# Shaping a nanobody against a DUF2780 protein

The target is a DUF2780 domain-containing protein from Spirosomataceae, possibly just one domain of it. The site is a largely helical surface that mixes aliphatic side chains with lysines and includes the C-terminus.

Target: MKKVFLVFGLLILGLSAQSQSLDGLLDNVMSLQKKGDNAGLSSAISQLSSGIETEANDTGGDFKAGLLSQAANLSKLAPLASSGMVKEGPLKKIINTVKLMLGANRIGNMLGGGSGLIGKAAALKSGLSLMQGGSSILGSKSGGLNDLIGGAMGNVNKLDGGGLAAKAAEKALPSQLGGILSMAKGIL

Starting nanobody: QLQLQESGPGLVKPSETLSLTCTVSGGSVGSVLYSWGWIRQPPGKGLEWIGHIDYDGDTNYNPSLENRVTISVDTSKNQFSLKLSSVTAADTAVYYCARGPIIDDLISADSFDYRGQGTLVTVSS

Here is the predicted structure of the unmutated complex.
């Protein structure tokens, strides 16, 4: 009984502050705005700004400068949020832009790592899901980005299965992910 | 290198519509990162924010002008435009087109991070 509680404490402290915390904030912030929870929204925006800055600085990548710029923009919004002055439309645009940049930066860093993609399925799914969520605000400007993400997701889902399907998916994915990143750079 | 160039008539009669176009080169009016706007400087006065438009057509206008202002974007020509109706001598100013971030300070001319060289529009009989 006591040993189980100690394991819980260590897991909560060490791992939840990274990508899960940031991704969860990105998913929840629009709900706080819609509820009119001004203090909750201000806190979430401040945490997003800090989390994006930390990840961009820690991981680098092609979208580092863009991510730091968006973190600065979010930092300016936090005091406005506490006064109820942050509108849904502009906030949604910033959040979806951050999702696109963050997802693209994570995927680009995984491609540049020099090892194969077997074992990276969960991280690739997370990055592609961020980009898919963020691309929704692009409307007709998404071009073929959503189609490329869907195709890549199909192969990412095969990476965990082993055998010939996983090997074929690992061979196909670098070109697919490269195409996704190229389109993201053109949009952003 | 980003370049913003204002064009349009330099003289407009009272009660008519002031119409200006900004041609963007070295960037895209369709970029999701930026908002595109207009500011002006009446003679002897500071800069005044007029309004802006986002890539998706969302607009925000200075409340003191909003009944007379239309800002539009033409992505096929990489241009955006200003129409200010029912002008008077008070609308005589140097007009600038400008670029800024989507959400930074929507009511201040200082929110824009790049602007054109400006064009004088005189409202006179």
């Amino acid at each position: 009984m006591k040993k189980v509680f100690l394991v819980f404490g260590l897991l909560i402290l060490g791992l939840s502050a990274q990508s899960q915390s940031l991704d969860g904030l990105l998913d929840n912030v629009m709900s706080l705005q819609k509820k009119g929870d001004n203090a909750g929204l201000s806190s979430a925006i401040s945490q997003l700004s800090s989390g994006i800055e930390t990840e961009a600085n820690d991981t680098g990548g092609d979208f580092k400068a863009g991510l730091l710029s968006q973190a600065a923009n979010l930092s300016k919004l936090a005091p406005l949020a506490s006064s109820g002055m942050v509108k849904e439309g502009p906030l949604k645009k910033i959040i979806n832009t951050v999702k696109l940049m963050l997802g693209a930066n994570r995927i680009g860093n995984m491609l540049g790592g020099g090892s194969g993609l077997i074992g990276k399925a969960a991280a690739l799914k997370s990055g592609l899901s961020l980009m898919q969520g963020g691309s929704s605000i692009l409307g007709s400007k998404s071009g073929g980005l959503n189609d490329l993400i869907g195709g890549a997701m199909g192969n990412v889902n095969k990476l965990d299965g082993g055998g010939l399907a996983a090997k074929a998916a690992e061979k196909a994915l670098p070109s697919q992910l490269g195409g996704i990143l190229s389109m993201a750079k053109g949009i952003l | 290198q980003l370049q913003l160039q204002e064009s349009g008539p330099g003289l407009v009669k009272p009660s008519e519509t002031l119409s200006l176009t900004c041609t963007v080169s070295g960037g895209s009016v369709g970029s999701v990162l930026y908002s595109w706007g207009w500011i002006r400087q009446p003679p002897g006065k500071g800069l005044e924010w007029i309004g802006h438009i986002d890539y998706d057509g969302d607009t925000n206008y200075n409340p003191s002008l909003e009944n007379r202002v239309t800002i539009s974007v033409d992505t096929s020509k990489n241009q955006f435009s200003l129409k200010l109706s029912s002008v008077t001598a008070a609308d005589t100013a140097v007009y600038y087109c400008a670029r800024g971030p989507i959400i930074d300070d929507l009511i201040s001319a200082d929110s824009f991070d790049y602007r054109g060289q400006g064009t004088l529009v005189t409202v006179s009989s």

All complex structures here are predictions, and effects on binding are computed from them rather than measured. Numbering runs sequentially along each chain, without an antibody scheme.

Initially, the binder's Asp54, Asp56 and Asp58 in CDR2 form salt bridges with target Lys93, while its Tyr55 and Ile102 lie against the same lysine. Binder Leu33 meets target Leu188. Each round makes replacements in the template, the best nanobody so far.

## Round 1: Asp104Trp

Asp104, in CDR3, has no consistent partner on the target. Tryptophan here scores above the start and becomes the template. It finds no steady contact either, but neighboring Ile103 now rests on target Asn73, so the benefit may come indirectly, through loop shape.

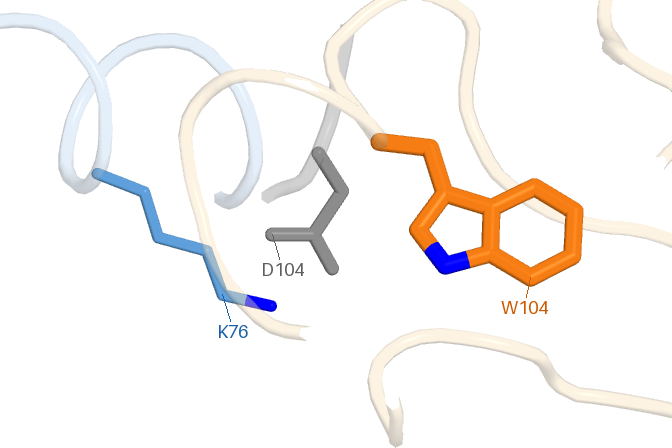
Asp104Trp near target Lys76, with the old side chain gray, the new one orange and the target blue. Each close-up shows one of several predicted models, with close polar atoms joined by dashes; the text follows the consensus of the predictions, so the two can differ.

## Round 2: Gly30Arg/Asp56Ile/Leu106Asp

Gly30 in CDR1 grazes target Lys141, Asp56 pairs with Lys93, and Leu106 in CDR3 brushes target Leu77, Leu80 and Met85. Predicted affinity falls steeply. No reliable pose emerges, and the three replacements cannot be separated in this round.

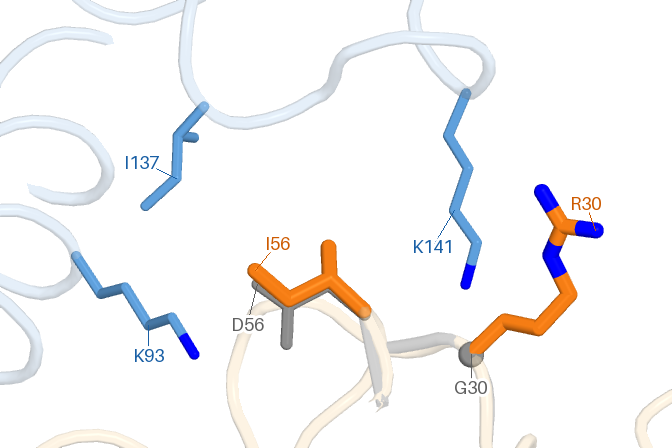
Asp56Ile and Gly30Arg overlaid on the template's pose, with target Lys93, Ile137 and Lys141.

## Round 3: Asp54Glu

This lengthens one of the acids paired with target Lys93. It is predicted to be neutral, and the template stays. The salt bridge survives, while binder Ile102 shifts from target Pro90 to Ile94. The flexible lysine probably accommodates either reach.

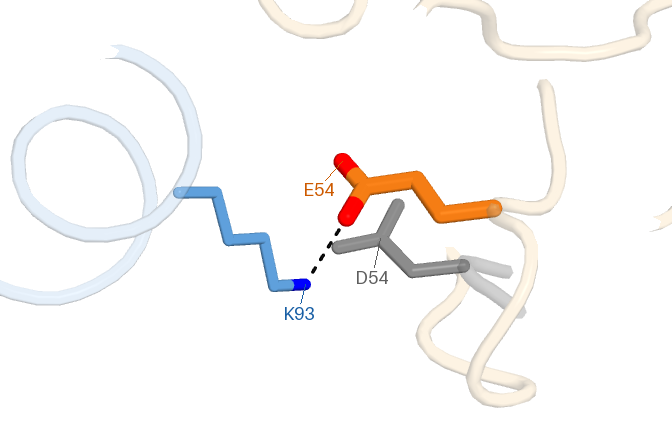
Asp54Glu beside target Lys93.

## Round 4: Leu106Asp

Leu106, at the edge of target Leu77, Leu80 and Met85, now changes alone. The variant is a far poorer predicted binder and cannot be placed with confidence. A carboxylate is presumably costly to desolvate beside that hydrophobic patch, which could by itself account for round 2.

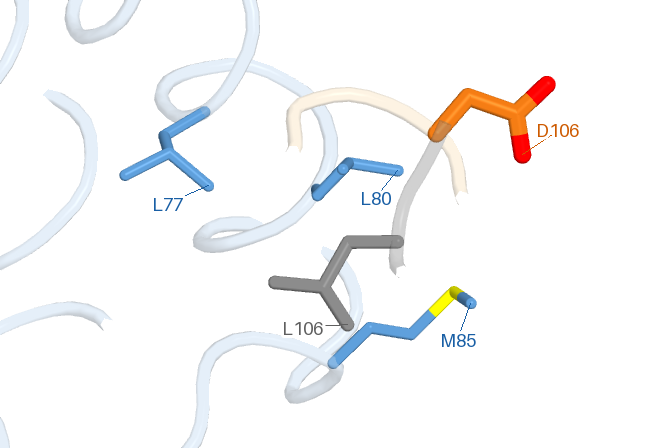
Leu106Asp overlaid on the template's pose, with target Leu77, Leu80 and Met85.

## Round 5: Asp56Glu/Asn60Trp

In CDR2, Asp56 bridges to target Lys93 and Asn60 just reaches target Lys87. The pair scores below the template, with no dependable pose. Charge is conserved, so the longer acid or the bulky indole may fit poorly.

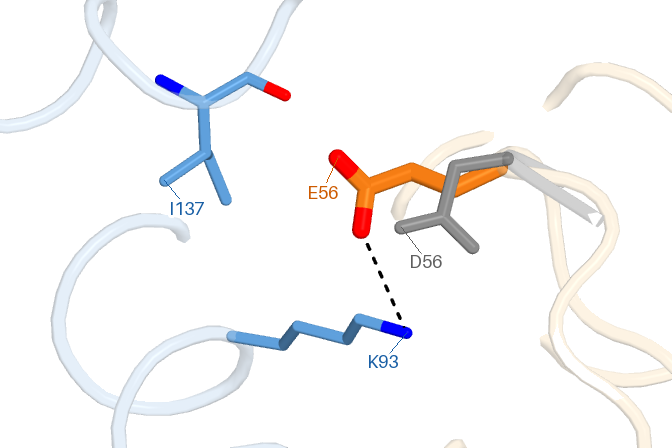
Asp56Glu with target Lys93 and Ile137.

## Round 6: Val32Ile/Asp54Tyr/Ile103Val

All three loops change. Val32 sits against target Leu138 and Ile187, Asp54 pairs with Lys93, and Ile103 contacts target Asn73, Leu77 and Ile94. Predicted affinity rises sharply, and this becomes the template.

Ile32 keeps valine's partners and adds target Lys141 and Leu188. Tyr54 trades the salt bridge for packing against Lys93, which binder Asp58 now also lies along. Val103 covers target Leu77 and Pro90, binder Ile102 moves from Pro90 to Ile94, and binder Ile107 leaves target Lys76. Fuller packing near the C-terminus may help, and two acids may suffice for one lysine, but no single replacement can take the credit.

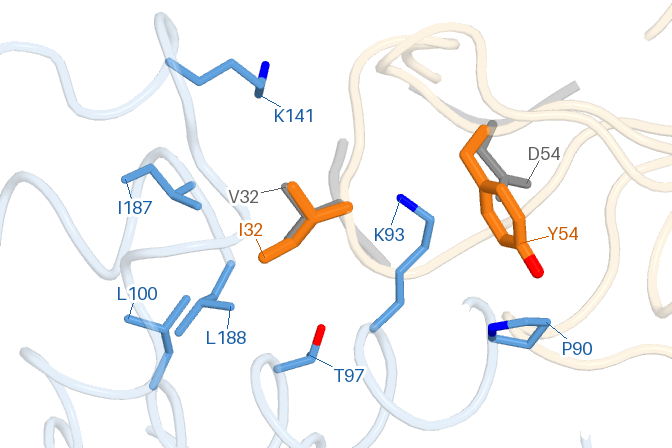
Val32Ile and Asp54Tyr with target Lys93, Lys141, Ile187 and Leu188.

## Round 7: Ile32Met

Ile32 nestles among target Leu138, Lys141, Ile187 and Leu188. Methionine is predicted to be strongly deleterious. It exchanges Lys141 and Leu188 for target Asn96 and Thr97, and its backbone bonds to Thr97 and Ile187. However, binder Gly30 and Tyr55 lose their hydrogen bonds to the target. The longer, unbranched chain seems to reseat the loops, so new contacts need not mean a better fit.

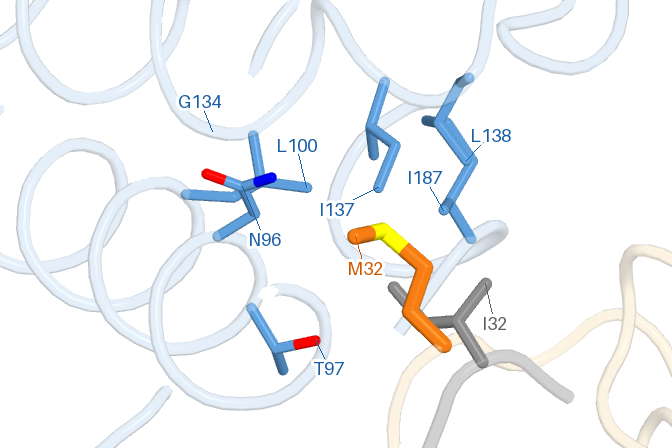
Ile32Met among target Asn96, Thr97, Leu138 and Ile187.

## Round 8: Tyr54Asp/Val103Ile/Leu106Glu

Tyr54, on target Lys93, and Val103, on target Leu77 and Pro90, both revert. Leu106, now skimming target Lys87, turns acidic. The result scores far below the template.

Asp54 regains its salt bridge and Ile103 adds target Ile94, but Glu106 has no stable partner, and binder Asp58 loses its packing on Lys93. Round 4 makes the acid at 106 a suspect, though the reversions may contribute.

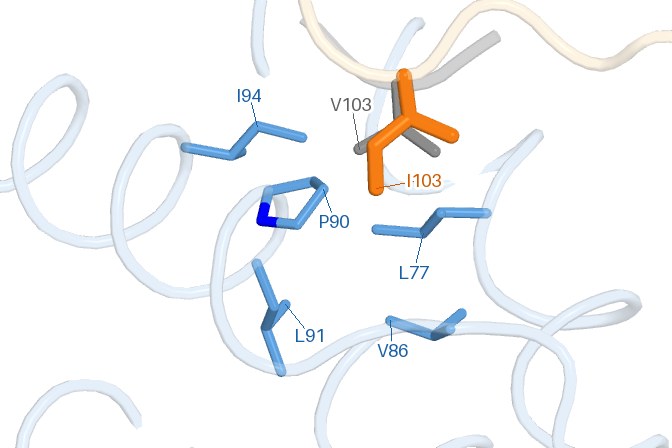
Val103Ile with target Leu77, Pro90 and Ile94.

## Round 9: Tyr55Phe/Ile107Pro

Tyr55 hydrogen-bonds to the backbone of target Ile137 and leans on Lys141, while Ile107 in CDR3 contacts target Met85. This variant is predicted to bind much worse, and its pose is uncertain. Phenylalanine lacks the bonding hydroxyl and proline constrains the loop; either could be responsible.

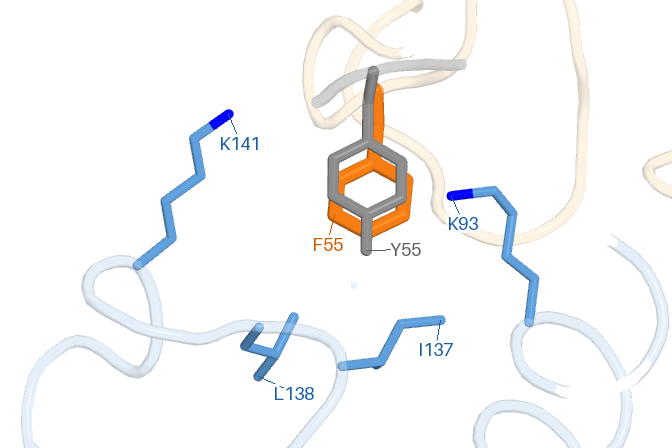
Tyr55Phe with target Ile137, Leu138 and Lys141.

## Round 10: Ile102Asn/Leu106Asp

Ile102 in CDR3 lies across target Lys93, Ile94 and Thr97, and Leu106 lightly touches Lys87. Predicted affinity falls a long way, leaving no convincing pose. Losing two hydrophobic side chains is the likely cause, although Leu106Asp was already damaging alone.

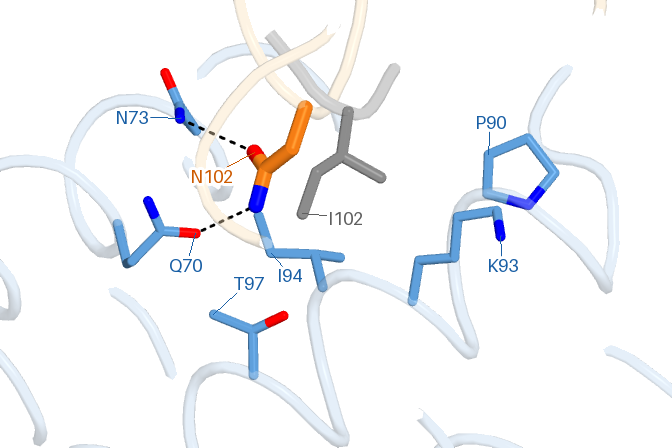
Ile102Asn with target Lys93, Ile94 and Thr97.

## Round 11: Leu33Trp

Leu33 in CDR1 rests on the target's terminal Leu188. Tryptophan makes a much poorer predicted binder. There is no trustworthy pose to inspect, but the indole may be too large for the space.

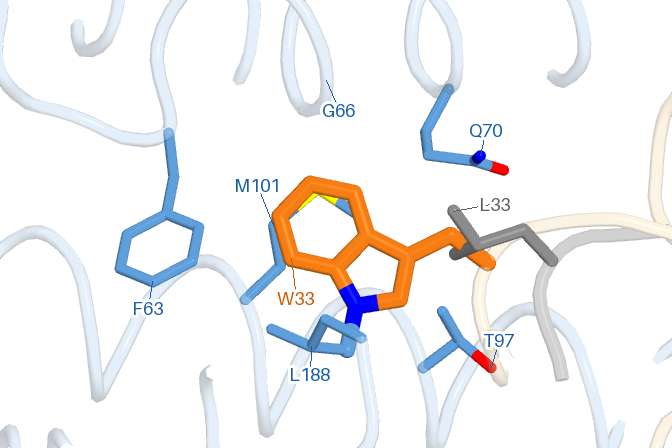
Leu33Trp near target Gln70, Met101 and Leu188.

## Round 12: Tyr54Trp/Pro101Asp/Ile107Arg

Tyr54 lies on target Lys93, while in CDR3 Pro101 grazes target Asn73 and Ile107 meets Met85. The combination is predicted to be highly deleterious, and its placement is unresolved. Added bulk, a looser loop and new charges are all plausible causes.

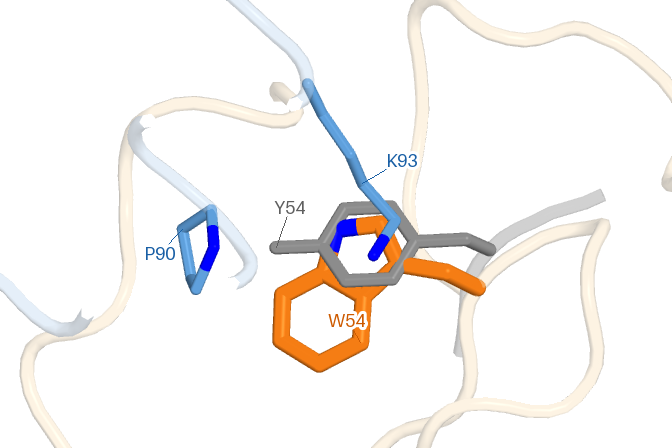
Tyr54Trp beside target Pro90 and Lys93.

## Round 13: Ile102Asn/Asp105Phe

Ile102 covers target Lys93, Ile94 and Thr97, whereas Asp105, further along CDR3, only brushes target Leu80. The variant scores far below the template.

Phe105 spreads over target Asn73, Lys76, Leu77 and Leu80, but Asn102 makes only glancing contacts, and CDR1 lets go of target Lys141. The new aromatic packing apparently cannot make up for a polar residue at the center.

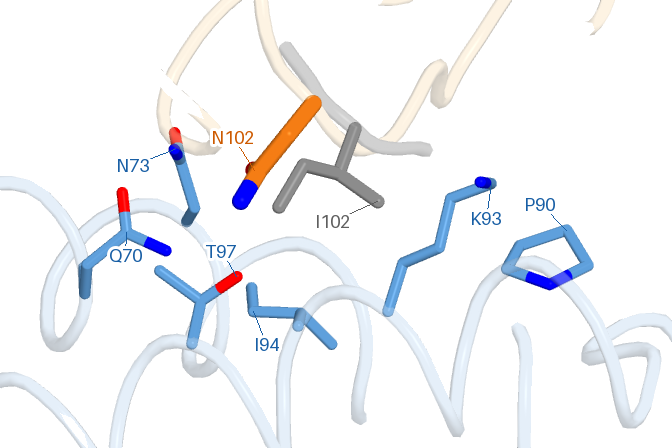
Ile102Asn with target Gln70, Asn73, Ile94 and Thr97.

## Round 14: Ile102Trp

The same isoleucine, on target Lys93, Ile94 and Thr97, becomes a large aromatic. The nanobody is predicted to bind far worse and has no well-defined pose. Hydrophobicity alone seems insufficient here, and size and shape probably matter too.

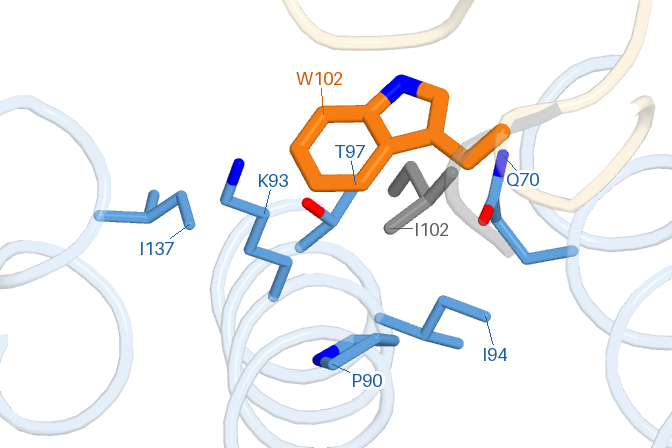
Ile102Trp with target Pro90, Lys93, Ile94 and Thr97.

## Round 15: Gly30Ala/Leu33Gln

The Gly30 backbone hydrogen-bonds to target Lys141, and Leu33 contacts target Leu188. Together the replacements are predicted to be beneficial, and both are kept.

Ala30 has no lasting contact, and binder Ile32 and Tyr55 also leave Lys141. In exchange, Gln33 lies against target Met101 and bonds to the Leu188 backbone, as does binder Ser31. Ile32 gains a main-chain hydrogen bond with target Ile187, and binder Ile107 returns to Lys76. This network around the C-terminus probably outweighs the losses, though neither replacement is tested alone.

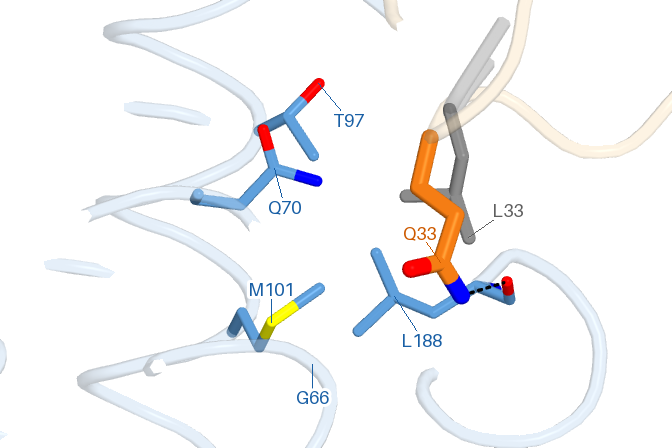
Leu33Gln with target Thr97, Met101 and Leu188.

## What this target wants

The best design comes from round 15. It carries Gly30Ala/Val32Ile/Leu33Gln/Asp54Tyr/Ile103Val/Asp104Trp, has a confidently modelled interface and scores far above the start.

Final nanobody: QLQLQESGPGLVKPSETLSLTCTVSGGSVASIQYSWGWIRQPPGKGLEWIGHIYYDGDTNYNPSLENRVTISVDTSKNQFSLKLSSVTAADTAVYYCARGPIVWDLISADSFDYRGQGTLVTVSS

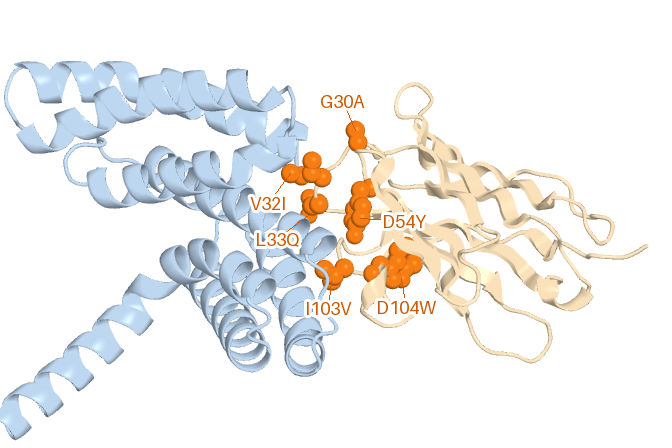
The final complex, with the target pale blue, the binder pale orange and the changed side chains as orange spheres.

In CDR1, the predictions favor isoleucine at 32 against target Leu138, Ile187 and Leu188, flanked by hydrogen-bond donors at 31 and 33. In CDR2, they favor surrounding target Lys93 with Tyr54 and aspartates at 56 and 58, while Tyr55 bonds to the target backbone. In CDR3, they favor moderately sized aliphatic residues: Ile102 on target Lys93, Ile94 and Thr97, Val103 and Leu106 on target Leu77, and Ile107 on Lys76. Trp104 appears to help indirectly. Several of these preferences rest on combined replacements.

The clearest things to avoid, each predicted to be deleterious alone, are methionine at 32, tryptophan at 33 or 102, and aspartate at 106. Asparagine at 102 also looks unfavorable, though it appears only alongside other replacements.